Mutating a nanobody against a cyclase

The target was a cyclase, possibly a single domain of the full protein, with this sequence: MITLHIENTIADYDAWKAAFDRYDRARRDHHVLAYRISRPVDDPATVHIDLDFDTREDATAFVQVLEKIWQTPLSAGVSSTHAVPELRTLEEATAQPPLMSTPSPEAVQAMKANHAQVD

The site was a largely helical surface that mixed charged and nonpolar side chains. The binder was a nanobody of 119 residues, which started from this sequence: QVQLVESGGGLVQAGGSLRLSCTASGRTVSSYDMAWFRQAPGKEREFLATVNWNGDDIYYMDSVKGRFTISRDKGKNTVYLQMDSLKPEDTAVYYCTAFTPSSDLESYWGQGTQVTVSS

Predicted starting complex, target first:
């Protein structure tokens, strides 16, 4: 999975989010699988968007779509400055204690085939 | 090409009502989403409300929610903004926009209509 990282300067989050939501069809048409929106705690005028793609090619192509979106009346009315979009790889995990058990012989064979964490 | 013409602006006393219309001419825009913005003197342009192409997905900014109503006839080239309980701070030039949030990302602005709300 490839993630495209986007940073915009905004004045009003709710205004920006309403405009962003209007481009959901453009995101689907261009193979965006999922996205995350975050804002720096100490810089509420900046919004970070991560868009997930199956392929590097789709993510790279979407940069051209972003530039067109940013020129539309709706987007231009709610955002002003755009950082250079950046392609990223993502690793994601949950910080919880591992489940500890004595594995059965069948589970040991499955773990050798699939690699499971046991502690 | 598409031209948008706003109408229905004027002078009204606080607490009064106005109904703005925005009519597209040229190519049909029945597949376009539509939005209203406004700009007061010395202020940045403010997004107000948006409606999707068939009229069933509508969003309002908090500043106008409950006082303004955006509407359109299904598949028609006219969008409306009913403005009730008008306040002096609603004084602005009101603009409509039409846009395709799909892969073509076409967009158009009207020239605006003045709304003035007196005390």

All structures and binding effects described here were computed, and none was measured. Residues are numbered sequentially along each chain, not by an antibody scheme.

In the starting model, the binder's CDR2 loop met target Arg22, while CDR3 reached from target Tyr23 and Ala26 across to Lys68, Ile69, Pro73 and Leu74. Framework residues added further packing. Each mutant was made from, and compared with, the best design so far, called the parent sequence.

When introduced together, Val51Asp and Pro101Gln were predicted to impair binding. Binder Val51 had only grazed target Arg22, whereas Pro101 in CDR3 had rested on target Tyr23 and Arg25, with a backbone hydrogen bond to Ala26. The mutant could not be placed reliably, so neither mutation could be singled out, and the parent sequence was kept.

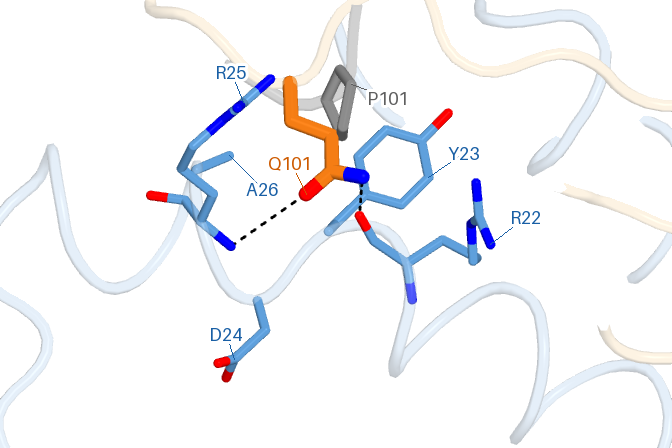
Pro101Gln beside target Arg22 to Ala26, with the old side chain in gray, the new one in orange and target residues in blue. Here and below, any dashes link polar atoms that lie close in one sampled model; a bond that most other predictions lack is treated as absent in the text.

The model suggested that Tyr59Glu with Ser103Asp left affinity far lower than before, and the pair was dropped. Binder Tyr59 in CDR2 had packed against target Ala18, and Ser103 in CDR3 had brushed target Asp29, His30 and Lys68. No dependable complex emerged, but adding negative charge near acidic target residues may have caused repulsion.

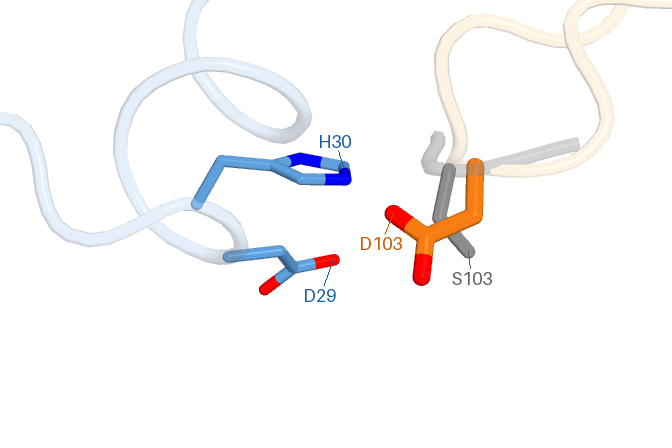
Ser103Asp beside target Asp29 and His30.

Applied alone, Thr97Asn was predicted to be roughly neutral for binding. This CDR3 residue went from packing against target Pro73 to skimming it. Elsewhere, binder Phe37 left target Leu74 and Gly77, while binder Asp33 settled against target Arg22. Gains and losses may have cancelled, and the parent sequence stayed.

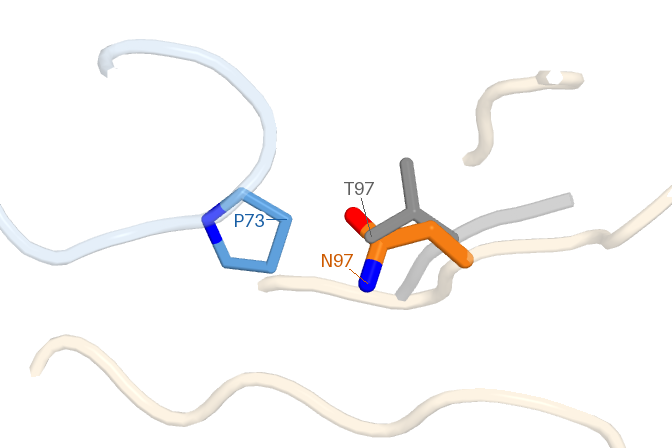
Thr97Asn beside target Pro73.

After Thr50Glu, Pro101Trp and Tyr108Ala, predicted affinity was greatly reduced. Binder Thr50 in CDR2 had hydrogen-bonded to target Arg22, and binder Tyr108 had lain just within reach of target Pro73. Tryptophan may have been too bulky for the proline's place against the target helix, although without a trustworthy pose the cause remained open. None was retained.

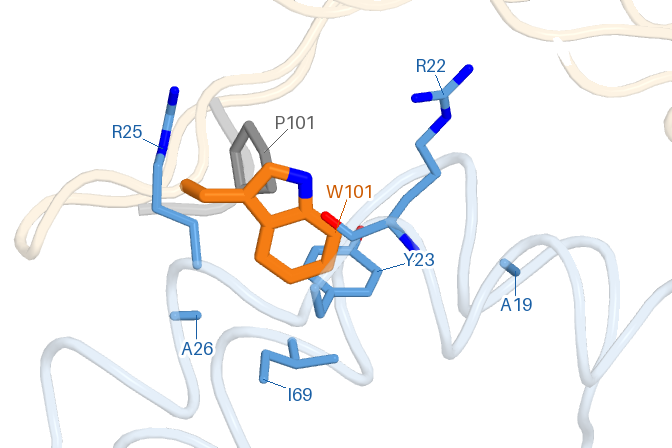
Pro101Trp, laid onto the earlier design's pose, among target residues including Arg22, Tyr23, Arg25 and Ala26.

For the mutant carrying Asn52Phe and Tyr108Gln, computed affinity fell sharply, and the parent sequence stood. Binder Asn52 in CDR2 and Tyr108 in CDR3 had made only marginal contact, with target Arg22 and Pro73 respectively. The mutant had no convincing bound arrangement, and those slight contacts did not explain so large a loss.

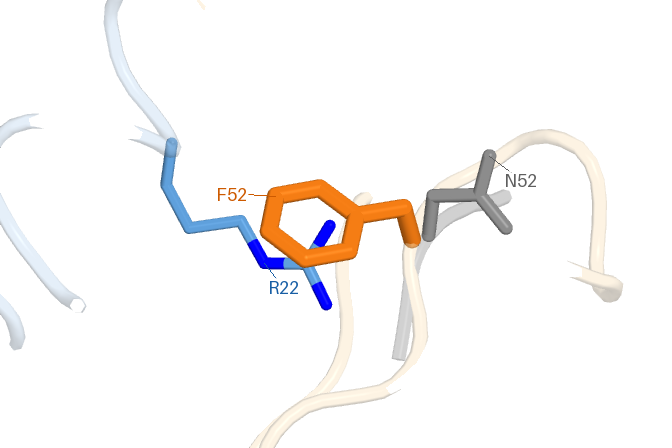
Asn52Phe, overlaid on the earlier design's pose, beside target Arg22.

Together, Asp33Glu, Thr100Ser and Ser102Thr favored binding in the model. In CDR1, Asp33 had hardly reached target Arg22, but glutamate, longer by a methylene group, packed against it and formed a salt bridge. Binder Thr50 meanwhile lost part of its hold on that arginine. In CDR3, position 100 still had no steady contact, and position 102 still only brushed target Arg25, Ala26 and Asp29. The salt bridge was a plausible explanation, though this mutant did not isolate it. All three mutations entered the parent sequence.

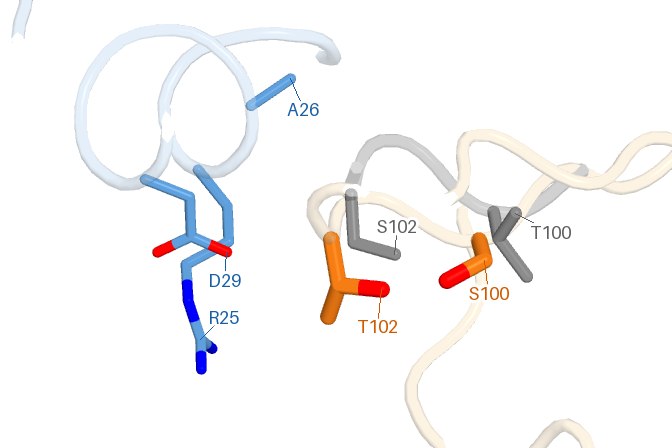
Ser102Thr and Thr100Ser with target Arg25, Ala26 and Asp29.

When introduced into this new parent, Leu105Asn was predicted to impair binding severely, and it was discarded. The CDR3 leucine had nestled among target Tyr23, Ala26, Lys68 and Ile69. The mutant gave no reliable pose, probably because a polar amide was a poor match for the ring and hydrocarbon surfaces lining that patch.

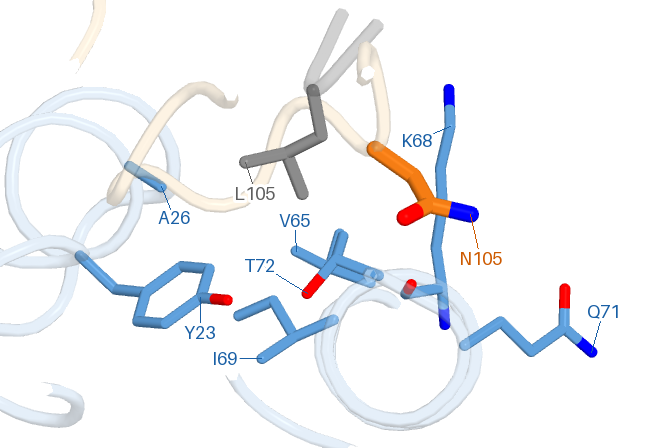
Leu105Asn, placed on the earlier design's pose, among target residues including Tyr23, Ala26, Lys68 and Ile69.

The model suggested that Leu105Gly left affinity far lower than before. Glycine offered no side chain to the same target patch, and the binder's placement was again uncertain. Lost nonpolar packing would account for both mutations at this position, and leucine stayed.

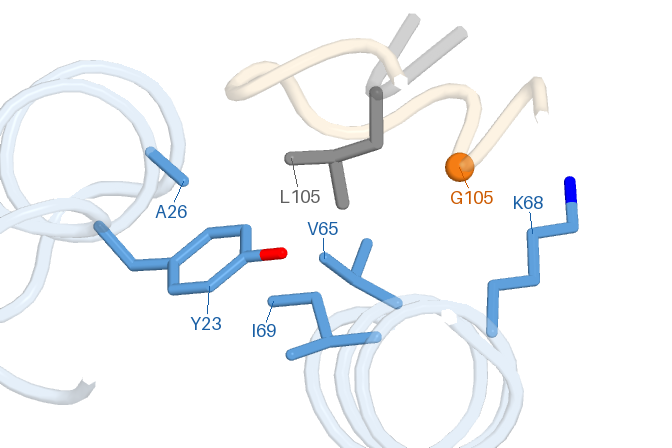
Leu105Gly among target Tyr23, Ala26, Val65, Lys68 and Ile69.

Applied together, Asp57Ser and Pro101Thr were predicted to be beneficial for binding. Binder Asp57 in CDR2 had formed a salt bridge with target Arg22, but had also sat near the like charge of target Asp21. Serine removed that charge and still hydrogen-bonded to the arginine. Binder Thr101 gave up the proline's contacts with target Arg25 and Ala26, instead packing against Arg22 and Tyr23 and hydrogen-bonding to the Arg22 backbone. Relief of repulsion, the new hydroxyl bonds or both may have helped. The mutant became the parent sequence.

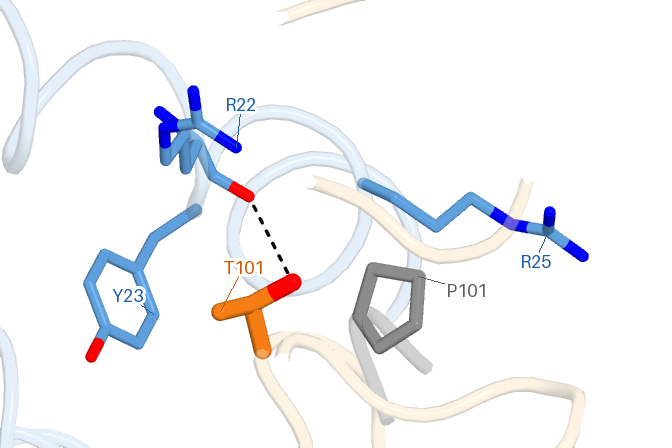
Pro101Thr beside target Arg22, Tyr23 and Arg25.

After Glu33Asp, Ser57Lys and Ile58Val, expected affinity was reduced. Binder Asp33 kept the salt bridge to target Arg22 but lost the packing. Binder Lys57 kept the backbone hydrogen bond to that arginine, but replaced a bonding hydroxyl with a positive charge, while position 58 remained peripheral. A looser grip on the arginine was the likely cost, and the mutant was set aside.

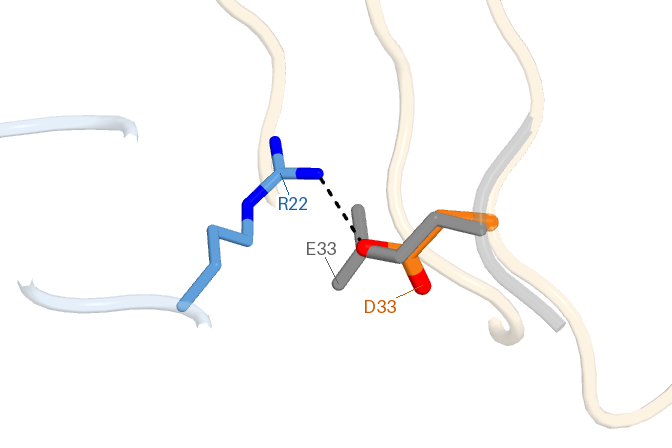
Glu33Asp beside target Arg22.

For the mutant with Val51Glu, Tyr59Glu and Ser107Ile, predicted affinity fell steeply, and nothing was carried forward. Binder Tyr59 had covered target Asp14, Ala15 and Ala18, bonding to the Ala15 backbone. Binder Ser107 had rested on target Pro73, and binder Val51 had grazed target Arg22. No firm pose resulted. As with the earlier Tyr59Glu mutant, losing the ring and adding an acid may have contributed.

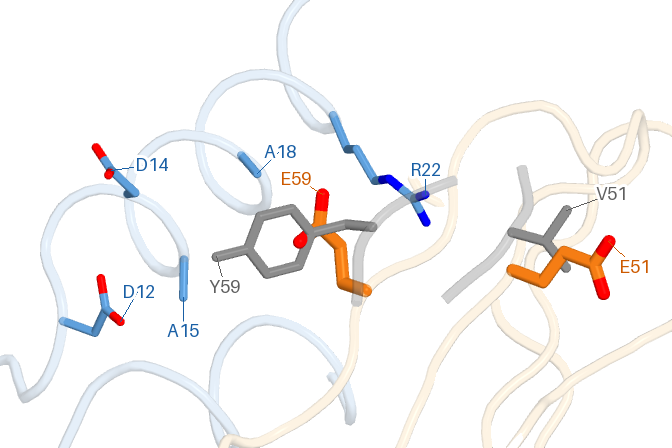
Tyr59Glu and Val51Glu with target Asp12, Asp14, Ala15, Ala18 and Arg22.

Within CDR3, Ser103Thr and Ser107Asn strongly disfavored modelled binding. The threonine gained packing against target His30, and the asparagine still lay on target Pro73. Elsewhere, binder Thr50 left target Leu74 and some hydrogen bonds shifted. These modest changes did not account for the size of the loss, and both serines were kept.

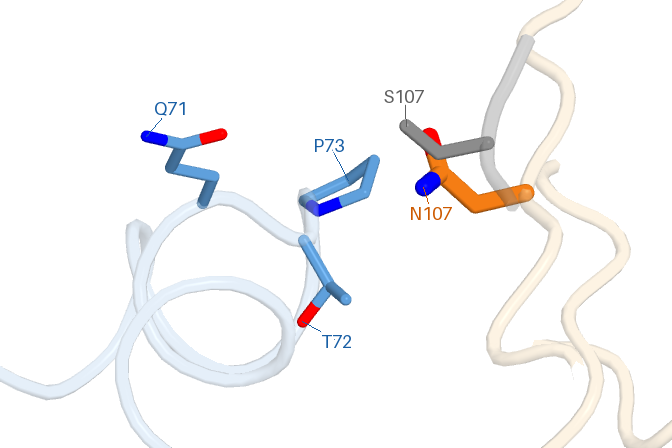
Ser107Asn beside target Gln71, Thr72 and Pro73.

When introduced into CDR2, Thr50Ser and Ser57Val were predicted to impair binding greatly, and neither was adopted. Binder Thr50 had packed against target Arg22 and Leu74, and binder Ser57 had hydrogen-bonded to the arginine. The mutant could not be positioned with confidence, but losing a methyl group at one position and a hydroxyl at the other may have undone those contacts.

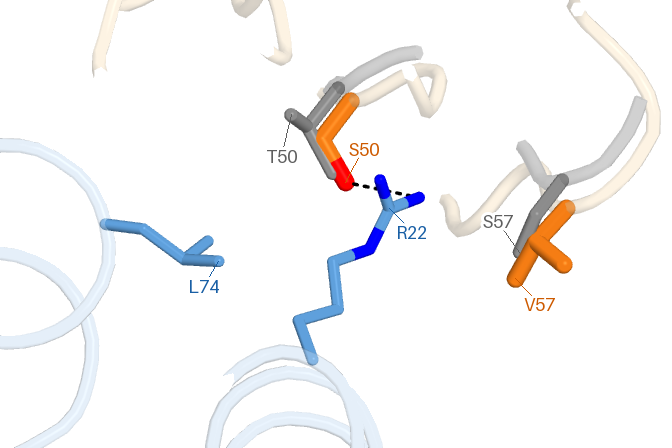
Thr50Ser and Ser57Val with target Arg22 and Leu74.

The model suggested that Ile58Trp left affinity lower than before, so isoleucine remained. Old and new residues alike made only glancing contact with target Arg22, which left the result unexplained. The large ring might have disturbed CDR2 itself.

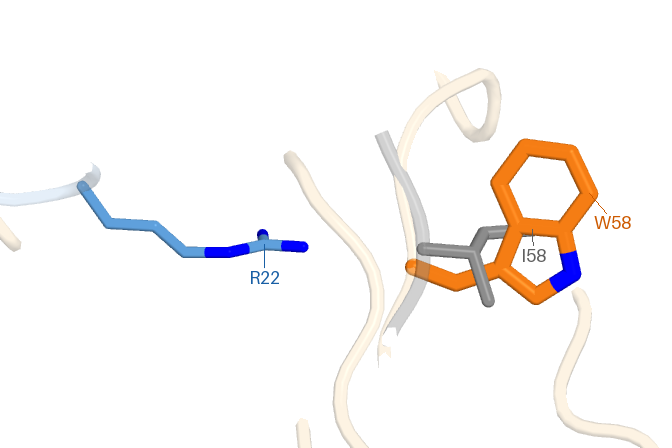
Ile58Trp with target Arg22.

Applied as a set, Ile58Leu, Phe99Tyr and Thr102Asp were predicted to be detrimental to binding. Binder position 58 still skimmed target Arg22, position 99 still lay against target Pro73 and Leu74, and position 102 still met target Arg25. The contacts thus offered no explanation, and the parent sequence was unchanged.

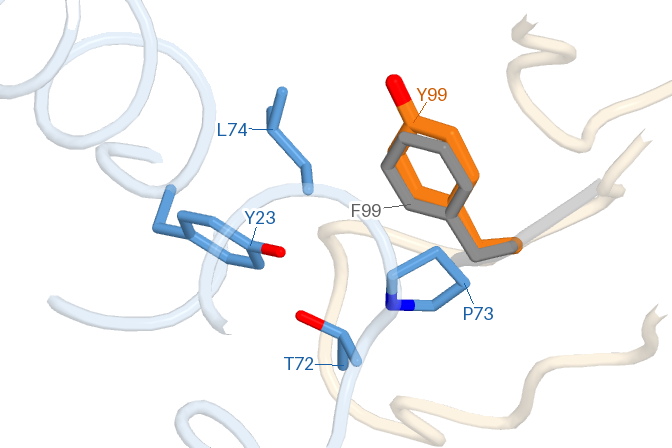
Phe99Tyr among target Tyr23, Thr72, Pro73 and Leu74.

After Leu105Ile, computed affinity was much reduced. Isoleucine still touched target Tyr23, Lys68 and Ile69, but the backbone of binder Asp104 lost its hydrogen bond to target Lys68, and binder Phe99 left target Pro73. Branching closer to the backbone may have shifted CDR3, suggesting that shape mattered here as well as hydrophobicity. Leucine was retained.

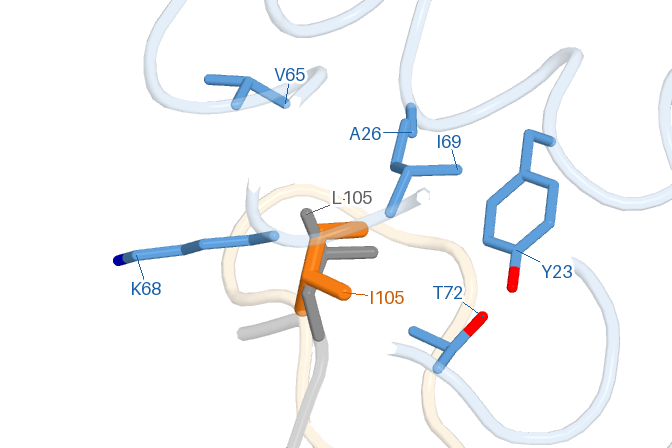
Leu105Ile among target residues including Tyr23, Val65, Lys68 and Ile69.

For the mutant combining Tyr59Ile, Phe99Lys and Thr102Ser, predicted affinity fell far below that of the parent sequence, which was kept. The mutations removed the ring lying over target Asp14, Ala15 and Ala18, put a charge where phenylalanine had met target Pro73 and Leu74, and trimmed the side chain against target Arg25. Any of these could have hurt, and there was no reliable structure to distinguish them.

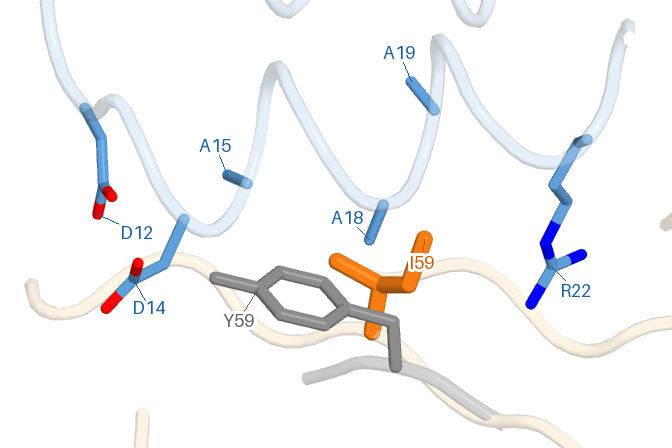
Tyr59Ile near target residues including Asp14, Ala15 and Ala18.

On its own, Phe99Gln in CDR3 favored predicted binding. Phenylalanine had simply packed against target Pro73 and Leu74. Glutamine kept the proline contact and added hydrogen bonds to target Tyr23, Thr72 and the backbone of Leu74, although binder Phe37 lost contact with target Gly77. A flexible, neutral amide that both donates and accepts hydrogen bonds apparently suited the polar groups here. Tyrosine, also polar, had made no such bonds, perhaps because of its size and rigidity. The mutation joined the parent sequence.

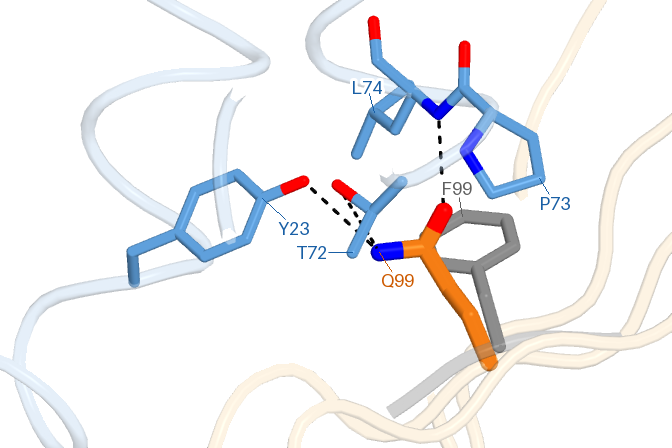
Phe99Gln among target Tyr23, Thr72, Pro73 and Leu74.

That mutant was the best design overall and was predicted to bind far better than the starting nanobody. It carried Asp33Glu, Asp57Ser, Phe99Gln, Thr100Ser, Pro101Thr and Ser102Thr, giving this sequence: QVQLVESGGGLVQAGGSLRLSCTASGRTVSSYEMAWFRQAPGKEREFLATVNWNGDSIYYMDSVKGRFTISRDKGKNTVYLQMDSLKPEDTAVYYCTAQSTTSDLESYWGQGTQVTVSS

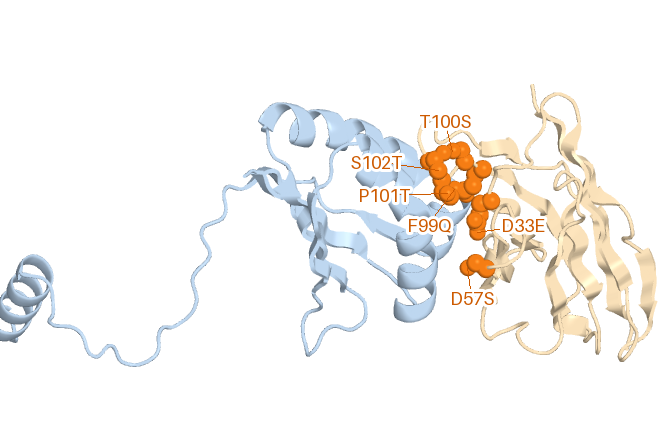
The whole final complex, with the target in pale blue, the binder in pale orange and the side chains that differ from the start as orange spheres.

Taken together, the predictions favored a binder that surrounded target Arg22, with a glutamate at binder position 33 long enough to pack and form a salt bridge, and small hydroxyl side chains at 57 and 101 for hydrogen bonding. Those preferences came from combined mutations, so their separate worth remained uncertain. Single mutations gave firmer evidence for glutamine at binder position 99, bonding to target Tyr23, Thr72 and the Leu74 backbone, and for leucine at 105, fitted against target Tyr23, Lys68 and Ile69. The favored design also kept binder Tyr59 over target Ala15 and Ala18, binder Thr50 and Phe47 against target Leu74, and binder Phe37, Thr97, Ser107 and Trp109 around target Pro73.

The predictions argued most clearly against making binder position 105 polar, removing its side chain or moving its branch point, and also against tryptophan at 58. More tentatively, since other mutations came with them, they disfavored acids at binder positions 51 and 59, lysine or valine at 57, tyrosine or lysine at 99, and larger side chains at 101 and 107.